The target was the nucleoside triphosphatase YtkD from Peribacillus deserti.

Target sequence: MIIYKKHLYKGQGIQMEQFIDKNGCIVSFSENNQEFLARSGHVLVICIYEGKWVLTQHKIRGWEFPGGKVEEQESVRDAAEREVYEETGGVSGTLFYLGSYHVDCGGSSFYKSVFFTVLKSLETRGNYYETDGPLLVARLPENLTGDDRFSFIMKDRVIPVCMRLIDQRGLCK

Starting antibody Fv, numbered sequentially along each chain: VH: QVQLVQSGAEVKKPGSSVKVSCKASGYTLTSNNTNWVRQAPGQGLEWMGEISARIDRAYYNEKFKAKATITADKSTSTAYMELSSLRSEDTAVYYCARLGEDFNNGFDYWGQGTTVTVSS VL: DIQMTQSPSSLSASVGDRVTITCRASQDISSYLNWYQQKPGKAPKLLIYYASSLQSGVPSRFSGSGSGTDFTFTISSLQPEDIATYFCQQVFSDDPTFGGGTKVEIK

Co-folded model of the target and the binder:
Amino acid sequence: MIIYKKHLYKGQGIQMEQFIDKNGCIVSFSENNQEFLARSGHVLVICIYEGKWVLTQHKIRGWEFPGGKVEEQESVRDAAEREVYEETGGVSGTLFYLGSYHVDCGGSSFYKSVFFTVLKSLETRGNYYETDGPLLVARLPENLTGDDRFSFIMKDRVIPVCMRLIDQRGLCK
Amino acid sequence: QVQLVQSGAEVKKPGSSVKVSCKASGYTLTSNNTNWVRQAPGQGLEWMGEISARIDRAYYNEKFKAKATITADKSTSTAYMELSSLRSEDTAVYYCARLGEDFNNGFDYWGQGTTVTVSS
Amino acid sequence: DIQMTQSPSSLSASVGDRVTITCRASQDISSYLNWYQQKPGKAPKLLIYYASSLQSGVPSRFSGSGSGTDFTFTISSLQPEDIATYFCQQVFSDDPTFGGGTKVEIK
Repeated sequence: MIIYKKHLYKGQGIQMEQFIDKNGCIVSFSENNQEFLARSGHVLVICIYEGKWVLTQHKIRGWEFPGGKVEEQESVRDAAEREVYEETGGVSGTLFYLGSYHVDCGGSSFYKSVFFTVLKSLETRGNYYETDGPLLVARLPENLTGDDRFSFIMKDRVIPVCMRLIDQRGLCK
Repeated sequence: QVQLVQSGAEVKKPGSSVKVSCKASGYTLTSNNTNWVRQAPGQGLEWMGEISARIDRAYYNEKFKAKATITADKSTSTAYMELSSLRSEDTAVYYCARLGEDFNNGFDYWGQGTTVTVSS
Repeated sequence: DIQMTQSPSSLSASVGDRVTITCRASQDISSYLNWYQQKPGKAPKLLIYYASSLQSGVPSRFSGSGSGTDFTFTISSLQPEDIATYFCQQVFSDDPTFGGGTKVEIK
């Protein structure tokens, strides 16, 4: 994985980190970019419940944080709340926006926004749609990229970048 | 034009109940959570709770959990708050407010307020 | 609950003066702090969110700064229409809380 970084000054500046994912697509992550946010058609939500990470068990892709497509007439933050509830039964607390990223695959591209939340509660649901429901883990493995249980969504720089932001901003307290 | 219009002022006797309405226009009620805030005479602002109409879940400040019931009707684009077992200390102005979009966690639009007066 | 201590509780200033209001959180809330203006008999109006971001349509004489526990709200040149009570609000926790308010008057 090749990483190209463009750093802007802190404060109101936009920080941008670029890398190439396993599919050869250029990924550009920006932690405060209203254009990327406004264009986001998908969400990813990093969730904690009672001190443990809350993943989904996607039936095809494997273990991953909840997420999905933003629906018509739905804000990006509300999509995050809905996807967490639908896929895990989790009722979101404050949804903290971490950043957005653009994935450019040459002939196609999309935007995705990432949120963090500490769940208020975790309800049992009768249907988790594309997943087999929540999976609570105390720690992510050190070699996440090499762990075949995890979805490819967990295996690029987006997750490490977001974990750094969660820590830097003190959001887990 | 985003707008929240609340039901009119109410004068109630102790022990009764009241249901305040908050009609949203210029946006879809399911796209933004609706919050309820109280302001007693001469006092500051207290957050009472919120509702996500999209997942049909209300969340309450523990102080008001036994007093208030927050609901939403998507078909009429209207949120409601019912206050039960009214007492004189429930006399206040009650506001509904919209949670902002995306990374804006402020209440970006407010209803005009509903004065509830509880007196013998 | 996160307690928000706002000071001063009131102030008087002349038109054109720089006005500063502070808000202190009982714990680190990062930048998840908002500022509201409330005129008598009216609903609050959002001025600033995320500590320093100006809400659309709000005059640029209003600004905010700070992070963690200490926050500052500034009116760079007080105008007659700025007579109001100003409130901070934390939205870091699931239970948002407001400061006690600062009443701003013209001398």

All structures and outcomes were computed, not measured in an assay.

The first variant combined VL p.Tyr50Ala and VL p.Ser93Thr. VL Tyr50 had no consistent target contact, while the backbone of VL Ser93 hydrogen-bonded to target Thr94. The variant was predicted to bind worse than the starting design. It gave no reliable pose, and the mutations' effects could not be separated.

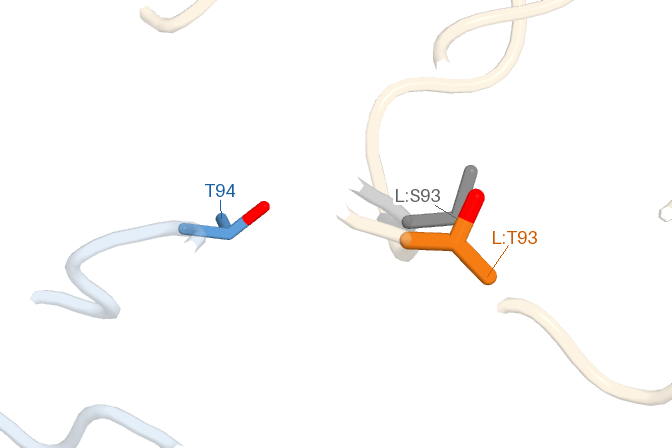
VL p.Ser93Thr beside target Thr94, with the old side chain gray, the new one orange and target residues blue. Only one of the repeated predictions is pictured each time, with dashes for its possible hydrogen bonds; only those that persist from model to model count as bonds in the text.

VH p.Arg57Tyr replaced a CDR-H2 residue that hydrogen-bonded to target Tyr85 and formed a salt bridge with Glu123. The mutation made predicted binding much weaker. No dependable pose emerged, and losing the charge pair was a plausible cause.

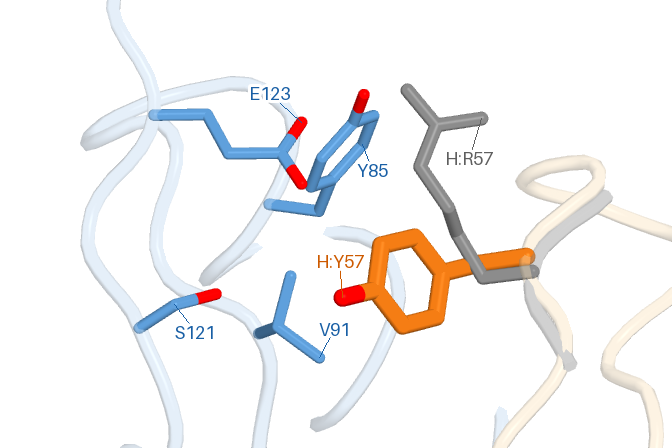
VH p.Arg57Tyr with target Tyr85, Val91, Ser121 and Glu123.

VH p.Ser31Glu altered a CDR-H1 residue that grazed target Gln73, Ser75 and Asp78. The modelled complex was likely far looser than with the running best. The pose was uncertain, but the added carboxylate may have repelled target Asp78.

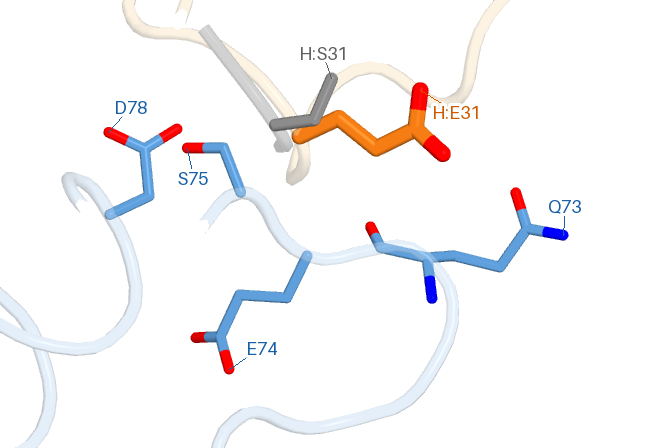
VH p.Ser31Glu with target Gln73, Glu74, Ser75 and Asp78.

VL p.Ser30Gln lengthened a CDR-L1 side chain in light contact with target Arg169. This binder was predicted to underperform the running best by a wide margin. It could not be placed reliably, perhaps because glutamine needed more room.

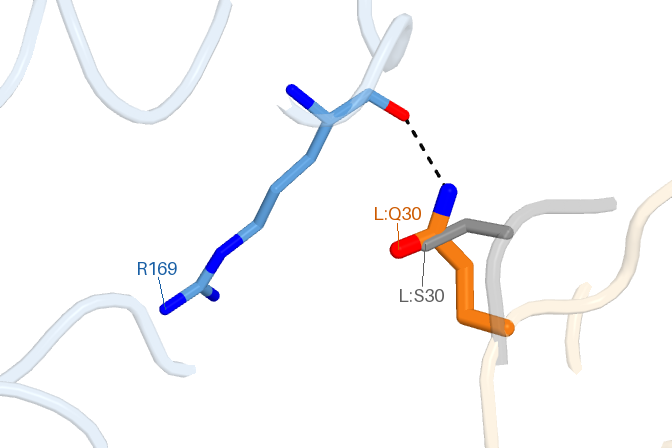
VL p.Ser30Gln beside target Arg169.

VH p.Thr28Asn changed a CDR-H1 residue that only brushed target Gln73. The variant was predicted to bind much worse. Its pose was unresolved, and so marginal a contact did not explain the loss.

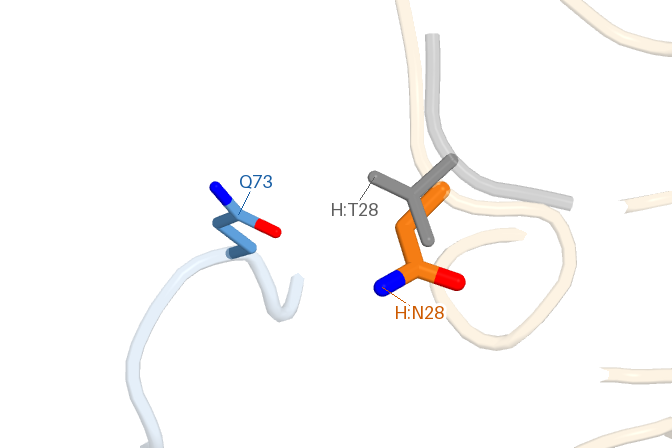
VH p.Thr28Asn beside target Gln73.

VL p.Ser30Trp placed an aromatic side chain at the position grazing target Arg169. It made computed binding far weaker, leaving no trustworthy pose. Together with the glutamine result, this suggested that the site preferred a small residue.

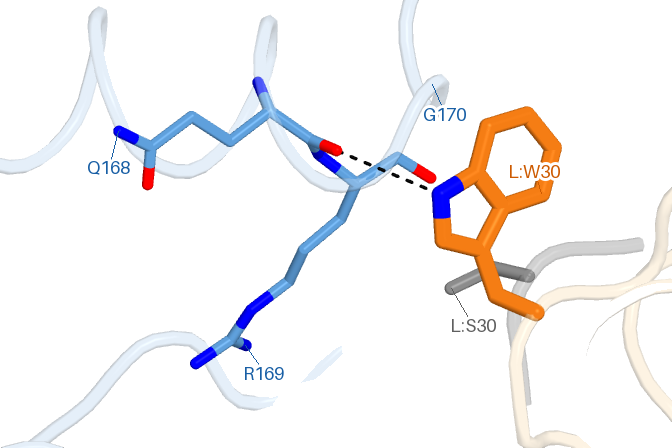
VL p.Ser30Trp with target Gln168, Arg169 and Gly170.

VH p.Ser31Asp was paired with VL p.Tyr32Arg. The serine lay at the edge of target Gln73, Ser75 and Asp78, and the tyrosine packed against target Phe96. The predicted complex was much looser than with the running best, which remained the starting design. With no reliable pose, either acid repulsion or lost aromatic packing could have been responsible.

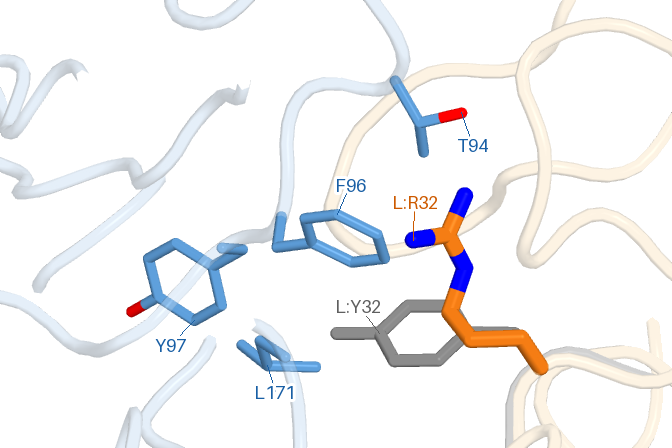
VL p.Tyr32Arg laid onto the earlier design's pose, with target Thr94, Phe96, Tyr97 and Leu171.

VH p.Thr30Arg was combined with VL p.Phe92Lys. The threonine skimmed target Asp78, while the CDR-L3 phenylalanine packed against target Phe96 and Leu171 and hydrogen-bonded through its backbone to Thr94. This binder was predicted to outbind the running best, and both mutations were carried forward. VH Arg30 lightly touched target Gln73 and Asp78. VL Lys92 retained the Leu171 packing and hydrogen-bonded to the target Gly170 backbone. Nearby, VL Ser30 settled against target Arg169, and VL Tyr32 gained a hydrogen bond to Arg169 and packing on Leu171. Closer light-chain contact may have helped, although credit could not be assigned from this variant alone.

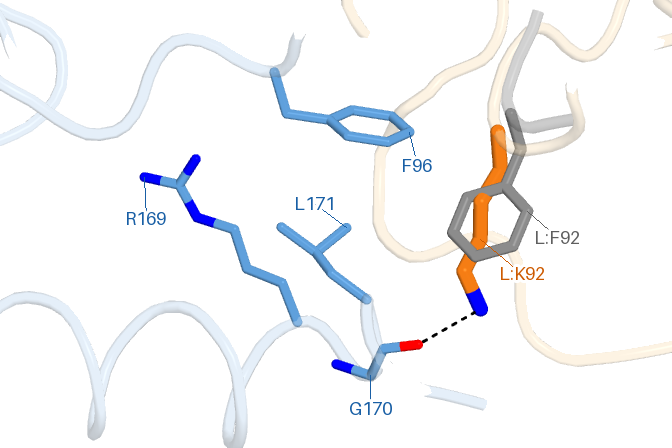
VL p.Phe92Lys with target Phe96, Arg169, Gly170 and Leu171.

VH p.Arg57Tyr was tested on this background, where the arginine still paired with target Glu123. The variant was predicted to bind far worse. Again no credible pose formed, consistent with a need for the salt bridge.

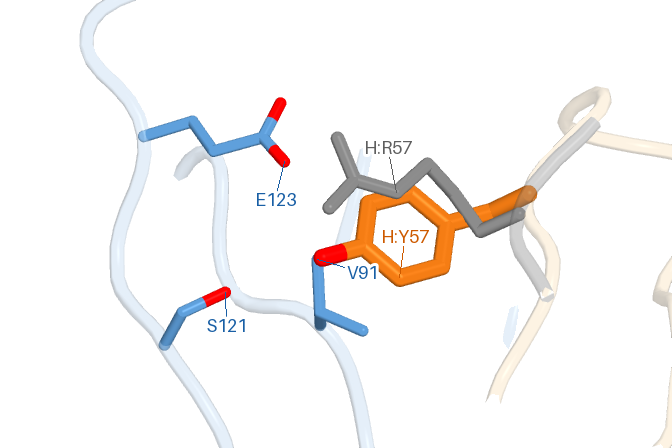
VH p.Arg57Tyr with target Val91, Ser121 and Glu123.

VH p.Arg30Thr reverted the arginine bordering target Gln73 and Asp78 while retaining VL Lys92. The reversion made predicted binding weaker. Threonine grazed only target Asp78. The arginine therefore appeared to contribute in its own right, possibly through attraction to this acidic surface.

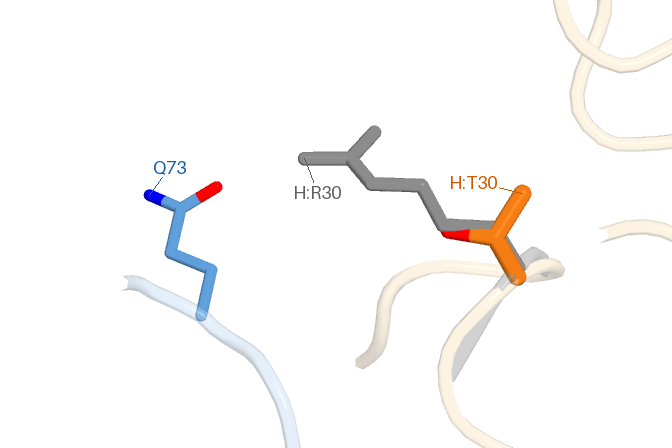
VH p.Arg30Thr beside target Gln73.

VH p.Arg54Asn replaced a CDR-H2 residue that packed against target Glu74 and Arg82, forming a salt bridge with the former but approaching the like charge of the latter. The modelled complex was likely tighter, and the variant became the running best. VH Asn54 hydrogen-bonded to target Glu81 and the Asp78 backbone. Relief of repulsion, together with these bonds to the helix, probably outweighed the lost salt bridge.

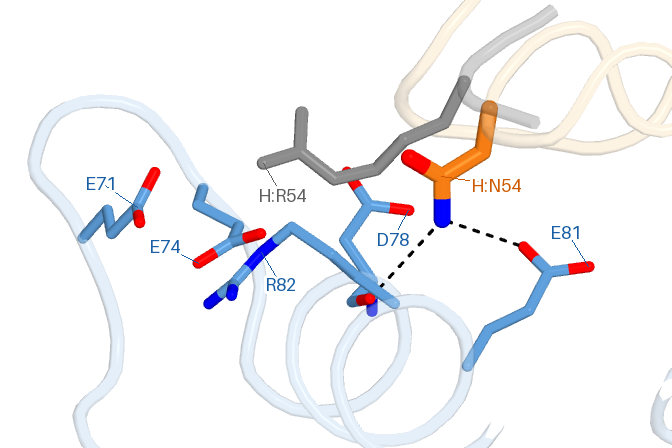
VH p.Arg54Asn with target Glu71, Glu74, Asp78, Glu81 and Arg82.

VH p.Arg57Tyr was then introduced alongside VH Asn54. Here the arginine engaged target Tyr85, Val91 and Glu123. This binder was predicted to underperform the running best. Tyrosine kept the Val91 packing but lost the Tyr85 hydrogen bond and Glu123 salt bridge, and VH Asp102 lost a hydrogen bond to the target Arg77 backbone. Packing alone apparently could not replace arginine's polar interactions.

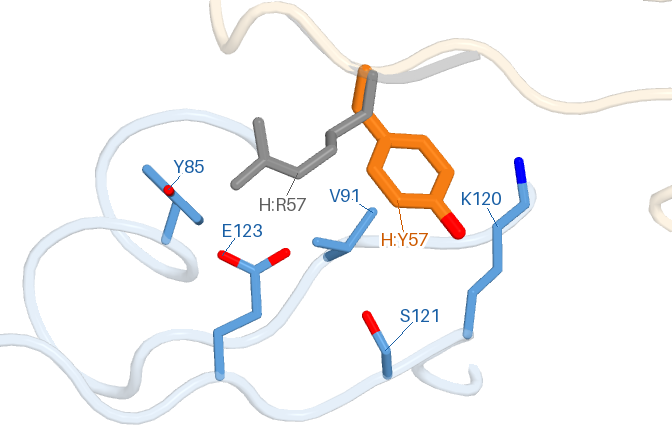
VH p.Arg57Tyr with target Tyr85, Val91, Lys120, Ser121 and Glu123.

VL p.Ser93Trp and VL p.Asp94Asn changed adjacent CDR-L3 residues. The serine grazed target Thr94, while the aspartate packed on target Gly93 and hydrogen-bonded to the backbone and side chain of Thr94. The variant was predicted to bind much worse. VL Trp93 reached target Lys173, and VL Asn94 packed against target Lys120 but kept only the backbone bond to Thr94. Despite new contacts elsewhere, VH Asp102 lost hydrogen bonds to the target Val76 and Arg77 backbones, and VL Ser30 no longer packed on target Arg169. Added bulk or lost charge may have shifted the interface.

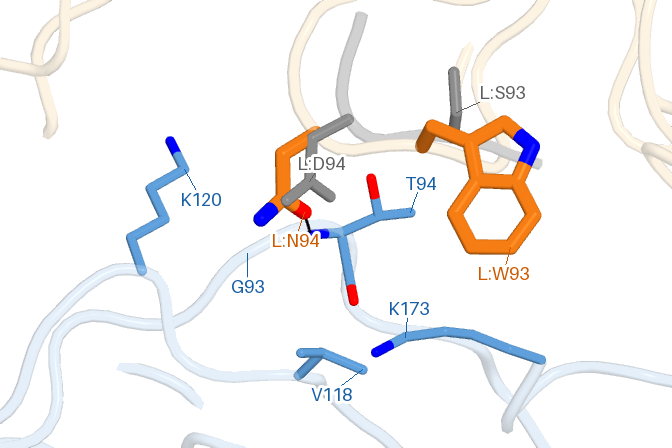
VL p.Ser93Trp and p.Asp94Asn with target Gly93, Thr94, Val118, Lys120 and Lys173.

VH p.Leu29Arg altered a CDR-H1 residue with no persistent target contact. It made predicted binding stronger and was retained. VH Arg29 packed along target Gln73, Glu74 and Ser75, and the neighboring VH Arg30 backbone gained hydrogen bonds to Gln73 and Ser75. Engaging this acidic loop apparently outweighed the loss of the VH Asn54 bond to target Glu81 and of VH Asp102 contacts with target Leu37 and Val76.

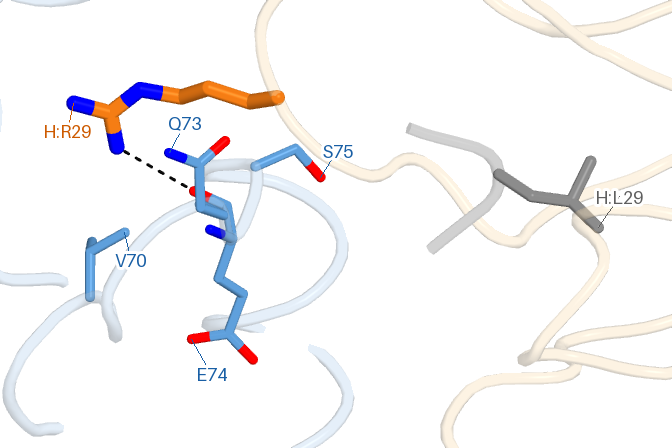
VH p.Leu29Arg with target Val70, Gln73, Glu74 and Ser75, the old binder laid onto the new pose.

The best design overall carried VH p.Leu29Arg, VH p.Thr30Arg, VH p.Arg54Asn and VL p.Phe92Lys. It had a confidently modelled interface and was predicted to bind far better than the starting design.

Final sequence: VH: QVQLVQSGAEVKKPGSSVKVSCKASGYTRRSNNTNWVRQAPGQGLEWMGEISANIDRAYYNEKFKAKATITADKSTSTAYMELSSLRSEDTAVYYCARLGEDFNNGFDYWGQGTTVTVSS VL: DIQMTQSPSSLSASVGDRVTITCRASQDISSYLNWYQQKPGKAPKLLIYYASSLQSGVPSRFSGSGSGTDFTFTISSLQPEDIATYFCQQVKSDDPTFGGGTKVEIK

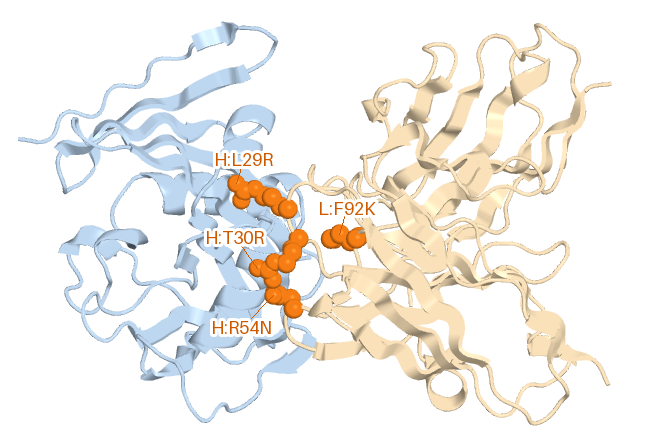
The whole final complex, with the target pale blue, the binder pale orange and side chains differing from the start as orange spheres.

The predictions favored arginines at VH 29 and 30 along the target's Gln73–Ser75 loop, a short neutral polar residue at VH 54 against target Asp78, and arginine at VH 57 for target Tyr85 and Glu123. VH Phe103, never varied, anchored the final model against target Leu37, Val76, Arg77, Leu95, Tyr97 and Phe115. The favored light chain offered a small Ser30 to target Arg169, an aromatic Tyr32 to Phe96 and Leu171, Lys92 to the Gly170 backbone and Asp94 to Thr94, although the last three were never changed in isolation. The predictions disfavored acid at VH 31, asparagine at VH 28, tyrosine at VH 57, larger side chains at VL 30, the combination of VL Trp93 and Asn94, and positive charge close to target Arg82.